Interviewer: The target is the transcriptional regulatory protein zraR from Labilithrix luteola: MAPVVCVIDDDASVRDSLVRLLGSAGFAAEAFSTAESFLTAEVRWRAVCLVVDLMMPSMTGPQLQDVLAAEGAGLPLIFISGQPREEIREGVMRAGAVAYLAKPLVADELLEIVAYIVGGLGADR

The starting nanobody, numbered sequentially along its chain, is: EVQLVESGGGVVQPGGSLRLSCVASRITIRGIPIAWYRQTPGNQRDWLATISSRRSNDYADSVKGRFTVSRDNAKNTVYLQMNSLRPEDTALYYCRDLVGRYWGQGTLVTVSS

This is the structural model for those sequences.
């Protein structure tokens, strides 16, 4: 029932930092080490957006984007990357990603986007 | 209802310039990332640029250096300045809010001699 921001990154320190950052701003957050573990988790159905690492073992961020699009999910995706690639950036943005952010993240930049997504879930203003 | 309305399209010769507008109603665009897209016949919609409040504006490689996004919060408007236009820029141009919740109807740009 309560909305949650889901974080997917194979780096535990990144997962921990993002959960703490989101929590400090009042957002509920759940973290996953793989895209597959997110896809099978019950909390997935309460997710209001994803913060997802671009490159992960097994299923990459863009592959997860494709899976979610094929299922008809309208879940906002925020990609994060330690090694940005222009072709990949343009591809995920074309496919409808909310944002593509370079690591290390600027905290206010991420929180502003998440706040807009969470605050704008209604049709108002 | 919340609306984004694109305008400023038209017919222009190669090498020319146009400025597109995206006017928002029922929402304030201050601090909200707004993106521009375009679609040519028979192709997927392409992302062009995003204006945000805390980062440098972001551009696709195909338009970098020729297109510039800007914002006028007092007019609740985002602009796409398009310079050095080419026939390949002929398309229907759209703006959208950050999450794609609101899309406009688009404004047509035709670049031909």
């Amino acid at each position: 029932m309560a909305p949650v921001v889901c974080v997917i990154d194979d780096d535990a320190s990144v997962r921990d930092s993002l959960v703490r950052l989101l929590g400090s701003a009042g957002f509920a957050a759940e973290a996953f080490s793989t895209a597959e573990s997110f896809l099978t988790a019950e909390v997935r159905w309460r997710a209001v957006c994803l913060v997802v690492d671009l490159m992960m073992p097994s299923m990459t961020g863009p592959q997860l984007q494709d899976v979610l699009a094929a299922e008809g999910a309208g879940l906002p995706l925020i990609f994060i990357s330690g090694q940005p690639r222009e072709e990949i950036r343009e591809g995920v943005m074309r496919a409808g990603a909310v944002a593509y952010l370079a690591k290390p993240l600027v905290a206010d930049e991420l929180l502003e986007i998440v706040a807009y997504i969470v605050g704008g879930l209604g049709a108002d203003r | 209802e919340v609306q984004l309305v694109e305008s400023g399209g038209g017919v222009v010769q190669p090498g020319g310039s146009l400025r597109l507008s995206c006017v928002a109603s029922r929402i304030t665009i201050r601090g909200i990332p707004i993106a521009w897209y375009r679609q040519t016949p028979g192709n997927q919609r392409d992302w062009l640029a995003t204006i945000s409040s805390r980062r440098s504006n972001d551009y696709a490689d195909s338009v970098k250096g020729r297109f510039t996004v800007s914002r006028d919060n007092a007019k609740n408007t985002v602009y796409l300045q398009m310079n050095s236009l080419r026939p390949e820029d002929t398309a229907l141009y759209y703006c959208r809010d950050l999450v794609g919740r609101y899309w406009g109807q688009g404004t047509l740009v035709t670049v031909s001699s």

Designer: All structures and effects on binding here are computed, and none is measured.

Interviewer: What happens with histidine in place of Tyr102, a residue in the binder's CDR3 that grazes the target's Asp124?

Designer: The swap is predicted to be deleterious. The mutant has no reliable pose on the target, which the old, faint contact does little to explain.

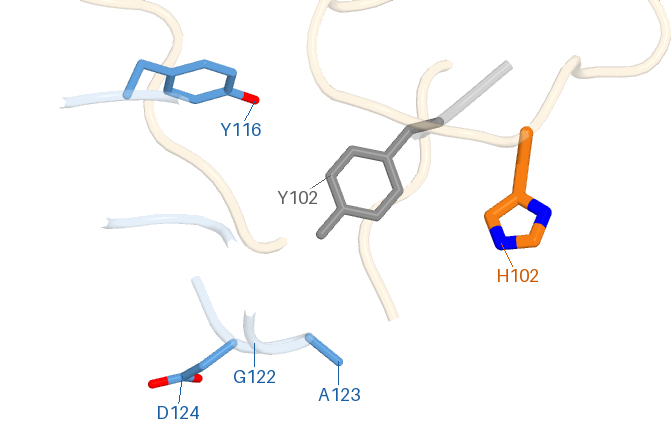
Histidine (orange) in place of binder Tyr102 (gray), overlaid on the earlier pose, with target Tyr116 and Asp124 among the residues in blue. Only one of the repeated predictions is pictured each time, with dashes for its possible hydrogen bonds; the discussion ignores those that don't recur across predictions.

Interviewer: In CDR2, the binder's Asp58 forms a salt bridge with the target's Arg89. How does serine in place of Asp58 fare?

Designer: It ranks lower than the starting design, and its docking becomes uncertain. Serine is shorter and uncharged, so losing the charge pair is the likely cause.

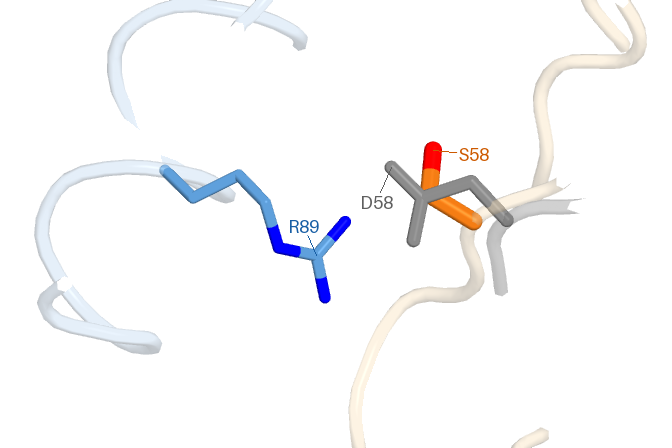
Serine in place of binder Asp58, with target Arg89.

Interviewer: And asparagine in place of Arg54? That CDR2 arginine lies against the target's Asp108 and Glu112, making a salt bridge with the latter.

Designer: The prediction is deleterious, with no trustworthy pose. Asparagine can form hydrogen bonds, but probably lacks the reach and positive charge that suit this acidic patch.

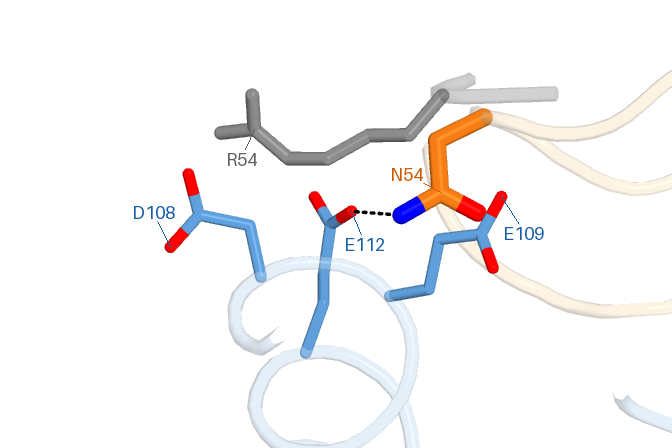
Asparagine in place of binder Arg54, with target Asp108, Glu109 and Glu112.

Interviewer: Val99, in CDR3, rests on the target's Tyr116 and Ile117. What about isoleucine in place of Val99?

Designer: That is predicted to be neutral, so valine stays. Isoleucine meets the same two residues, suggesting that this hydrophobic surface accommodates an extra carbon without rewarding it.

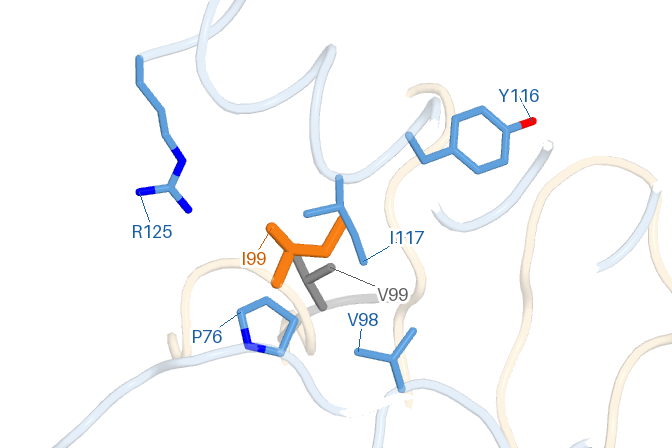
Isoleucine in place of binder Val99, with target residues including Tyr116 and Ile117.

Interviewer: What does asparagine in place of Asp97 do? The CDR3 aspartate only brushes the target's Tyr116.

Designer: This mutant ranks lower and cannot be placed with confidence. The swap keeps the shape but removes the charge, which might help organize the binder's own loop. The contact with the target offers little explanation.

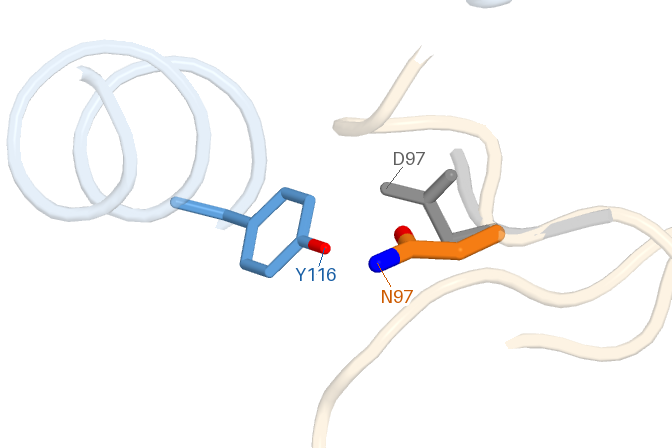
Asparagine in place of binder Asp97, overlaid on the earlier pose, with target Tyr116.

Interviewer: Its neighbor Leu98 sits against the target's Val98. How about tryptophan in place of the binder's Leu98?

Designer: The swap is predicted to be deleterious, leaving the binding arrangement unresolved. Both side chains are hydrophobic, so the rigid double ring may simply be too bulky here.

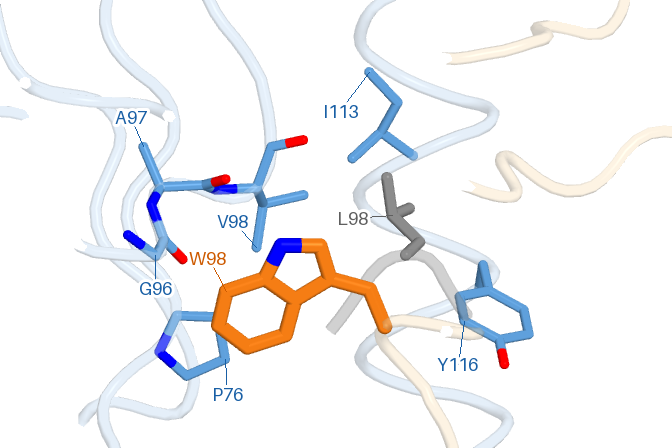
Tryptophan in place of binder Leu98, overlaid on the earlier pose, with target residues including Pro76, Gly96 and Val98.

Interviewer: What of tyrosine in place of Arg54, the binder residue that touches target Asp108 and pairs with Glu112?

Designer: It ranks lower, without a dependable pose. Tyrosine and asparagine differ greatly in size but are both uncharged, which points to arginine's charge as the missing feature.

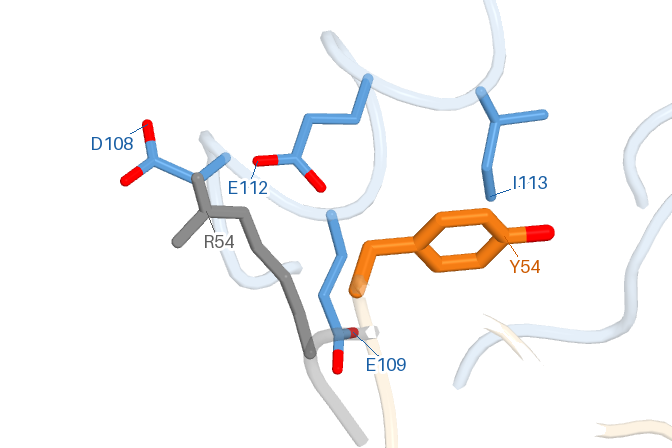
Tyrosine in place of binder Arg54, with target Asp108, Glu109, Glu112 and Ile113.

Interviewer: Take threonine in place of Ile27 in CDR1, together with threonine in place of Tyr102. The originals graze the target's Arg125 and Asp124, respectively.

Designer: The pair comes out neutral in the prediction and is not kept. Neither threonine holds a lasting contact, so both light touches seem dispensable. That makes the histidine result at binder position 102 hard to blame on a lost tyrosine contact.

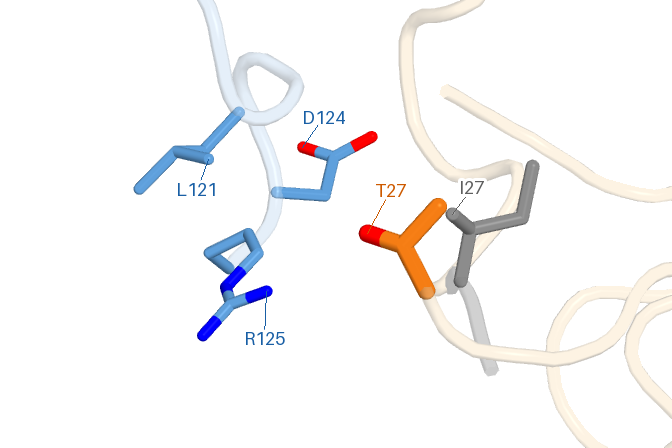
Threonine in place of binder Ile27, with target Leu121, Asp124 and Arg125.

Interviewer: How about threonine in place of Asp97 and tyrosine in place of Arg101, both in CDR3? The aspartate skims target Tyr116, while the arginine has no consistent partner on the target.

Designer: Together they rank lower, and no convincing pose emerges. Losing the aspartate's charge could matter, as it may with asparagine, but the two swaps cannot be separated.

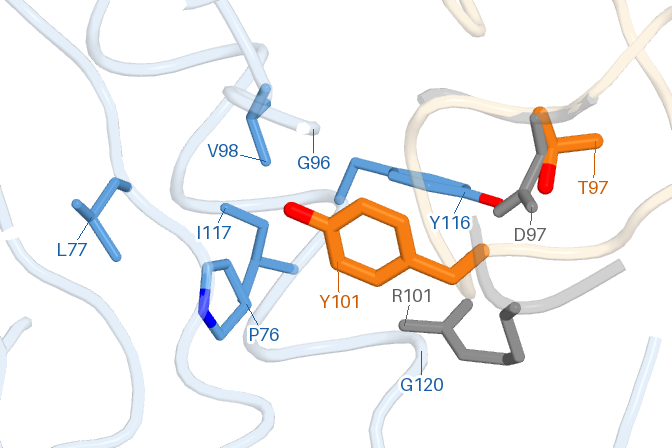
Threonine in place of binder Asp97 and tyrosine in place of Arg101, overlaid on the earlier pose, with target residues including Pro76, Val98 and Tyr116.

Interviewer: In CDR1, Ile32 leans on the target's Tyr116, which the binder's Asp97 also brushes. What comes of valine in place of Ile32 with methionine in place of Asp97?

Designer: The combination is predicted to be deleterious, and its placement is unreliable. All three mutants lacking Asp97 rank lower, which hints at a role for that residue, though the smaller valine could contribute here.

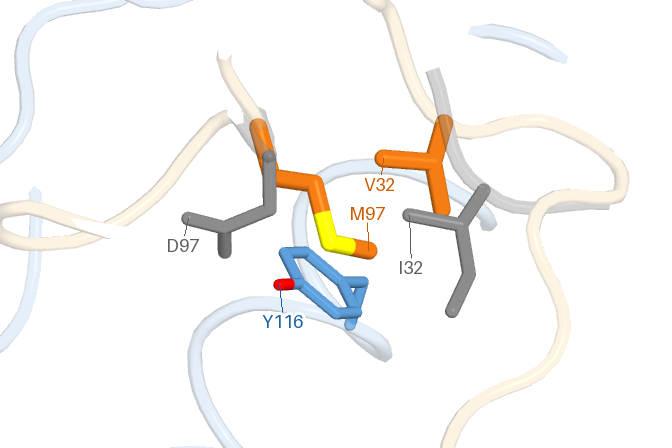
Valine in place of binder Ile32 and methionine in place of Asp97, with target Tyr116.

Interviewer: In CDR2, what about glycine in place of Ser53 and arginine in place of Ser56? Ser53 hydrogen-bonds to the target's Glu112, and Ser56 makes no regular contact.

Designer: This mutant ranks higher and becomes the running best, carrying both swaps forward. Gly53 only skims target Glu112, and Arg56 has no stable partner in this model, but the binder's Thr50 now packs against target Met93. Glycine may let the loop settle differently, or the added positive charge may suit the nearby acidic surface. Neither swap can be credited alone.

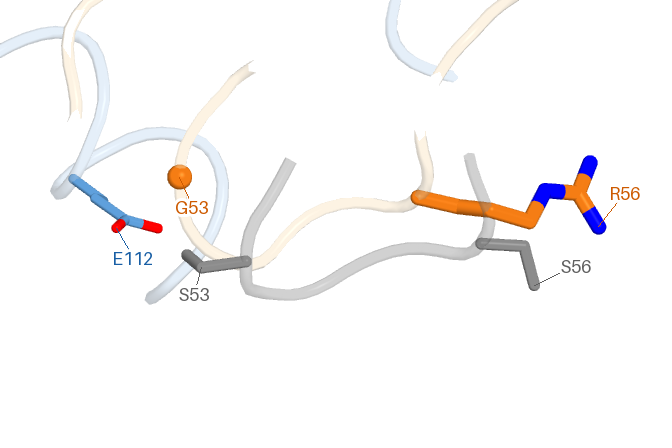
Glycine in place of binder Ser53 and arginine in place of Ser56, with target Glu112.

Interviewer: In that running best, the binder's Leu98 contacts target Gly96 and Val98, and its Arg101 contacts target Gly74. What about tryptophan in place of Leu98 and tryptophan in place of Arg101?

Designer: The mutant ranks far lower, with no credible pose. Two large rings may crowd CDR3 against these target loops. That fits the earlier result for tryptophan at binder position 98, although each swap's share here is unknown.

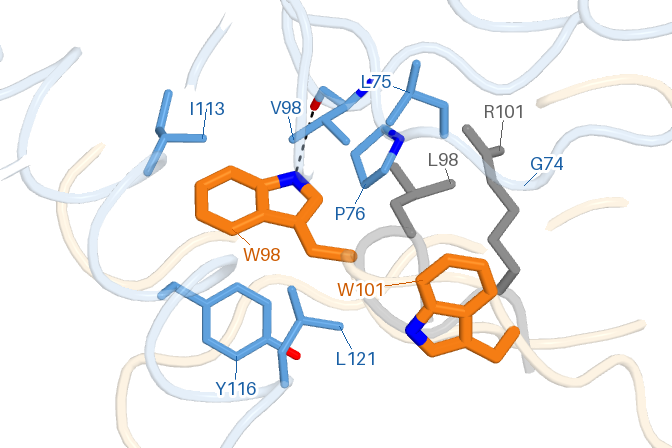
Tryptophans in place of binder Leu98 and Arg101, with target residues including Gly74, Pro76 and Val98.

Interviewer: And arginine in place of Ile32? In the running best, this CDR1 isoleucine no longer keeps a contact with the target.

Designer: The swap is predicted to be strongly beneficial and joins the running best. Arginine only grazes the target's Gly120, too little to explain so large a gain. A long, positive side chain may suit the neighborhood of target Asp124, but that is an inference.

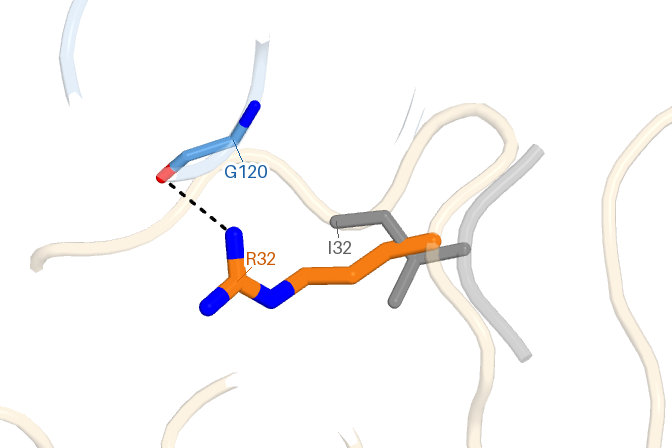
Arginine in place of binder Ile32, with target Gly120.

Interviewer: Also in CDR1, Thr28 lightly touches the target's Asp124. How does asparagine in place of Thr28 do?

Designer: It ranks about level with the running best, so threonine remains. Asparagine makes no persistent contact, suggesting that the original touch contributes little.

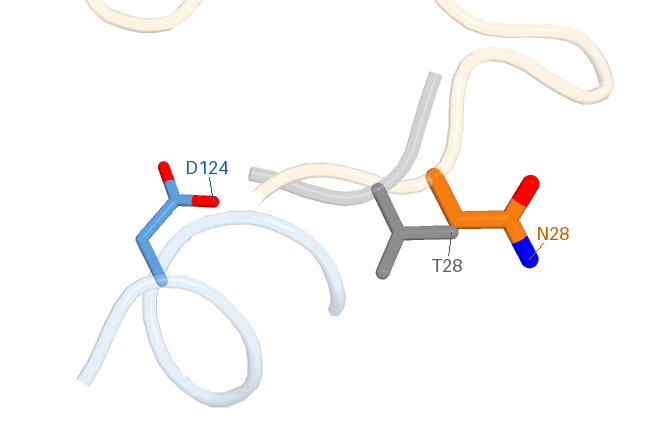
Asparagine in place of binder Thr28, with target Asp124.

Interviewer: What about lysine in place of Gly100, a CDR3 residue with no steady hold on the target?

Designer: That is predicted to be beneficial, and the running best takes on the lysine. It packs against the target's Leu121. The hydrocarbon part of its side chain probably supplies a nonpolar contact that glycine cannot make.

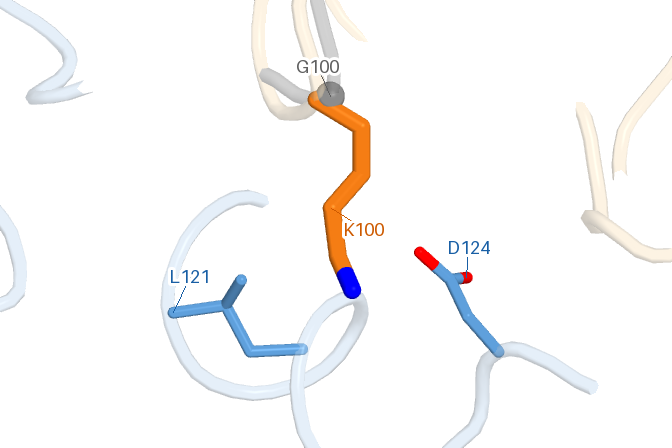
Lysine in place of binder Gly100, with target Leu121 and Asp124.

Interviewer: Pro33, in CDR1, sits on the target's Val98. What follows from isoleucine in place of Pro33?

Designer: The mutant ranks lower, so proline stays. Isoleucine keeps the contact with target Val98 and adds one with Tyr116, but the binder's Val99 and Lys100 both lose their packing on target Leu121. A bulkier side chain, or the loss of proline's rigidity, may shift the loops so that a local gain costs more elsewhere.

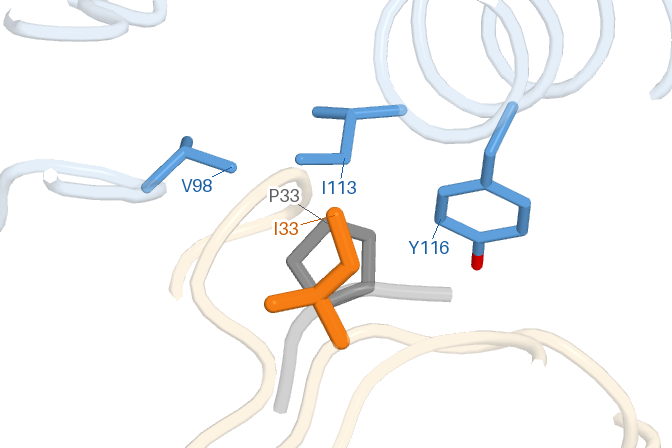
Isoleucine in place of binder Pro33, with target Val98, Ile113 and Tyr116.

Interviewer: Which design is best overall?

Designer: The one with arginine in place of Ile32, glycine in place of Ser53, arginine in place of Ser56 and lysine in place of Gly100. It ranks far higher than the start, and its interface is predicted with confidence. Its sequence is: EVQLVESGGGVVQPGGSLRLSCVASRITIRGRPIAWYRQTPGNQRDWLATISGRRRNDYADSVKGRFTVSRDNAKNTVYLQMNSLRPEDTALYYCRDLVKRYWGQGTLVTVSS

In this model, the binder's Arg32 forms a salt bridge with target Asp124. Its Arg56 pairs with target Glu109, packs on Leu101 and hydrogen-bonds to the backbone of Tyr100. Neither arginine shows these contacts when first introduced, so they are uncertain explanations for the earlier gains.

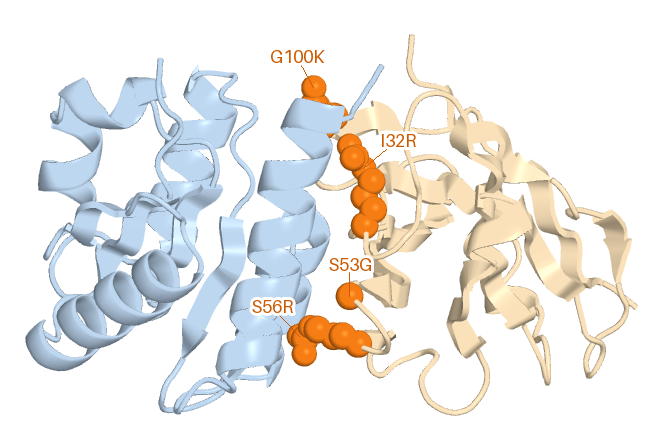
The final complex, with the target pale blue, the binder pale orange and the side chains that differ from the start as orange spheres.

Interviewer: So what does this target want from a binder?

Designer: The predictions favor complementary charges around a hydrophobic center. Arginines at binder positions 32, 54 and 56 meet the target's Asp124, Glu112 and Glu109, while aspartate at 58 meets its Arg89. Compact nonpolar side chains suit the middle: binder Pro33 and Leu98 on target Val98, and binder Val99 on target Ile117 and Leu121, with the long chain of binder Lys100 also covering Leu121.

The framework carries part of the modelled interface too, although no mutant tests it. The binder's Tyr37 and Trp47 lie against the target helix bearing Met93 and Arg94, and its Asp46 pairs with that arginine.

The predictions argue against removing the charge at binder positions 54, 58 or 97, putting tryptophan at 98 or histidine at 102, and trading Pro33 for an isoleucine that costs the packing on target Leu121.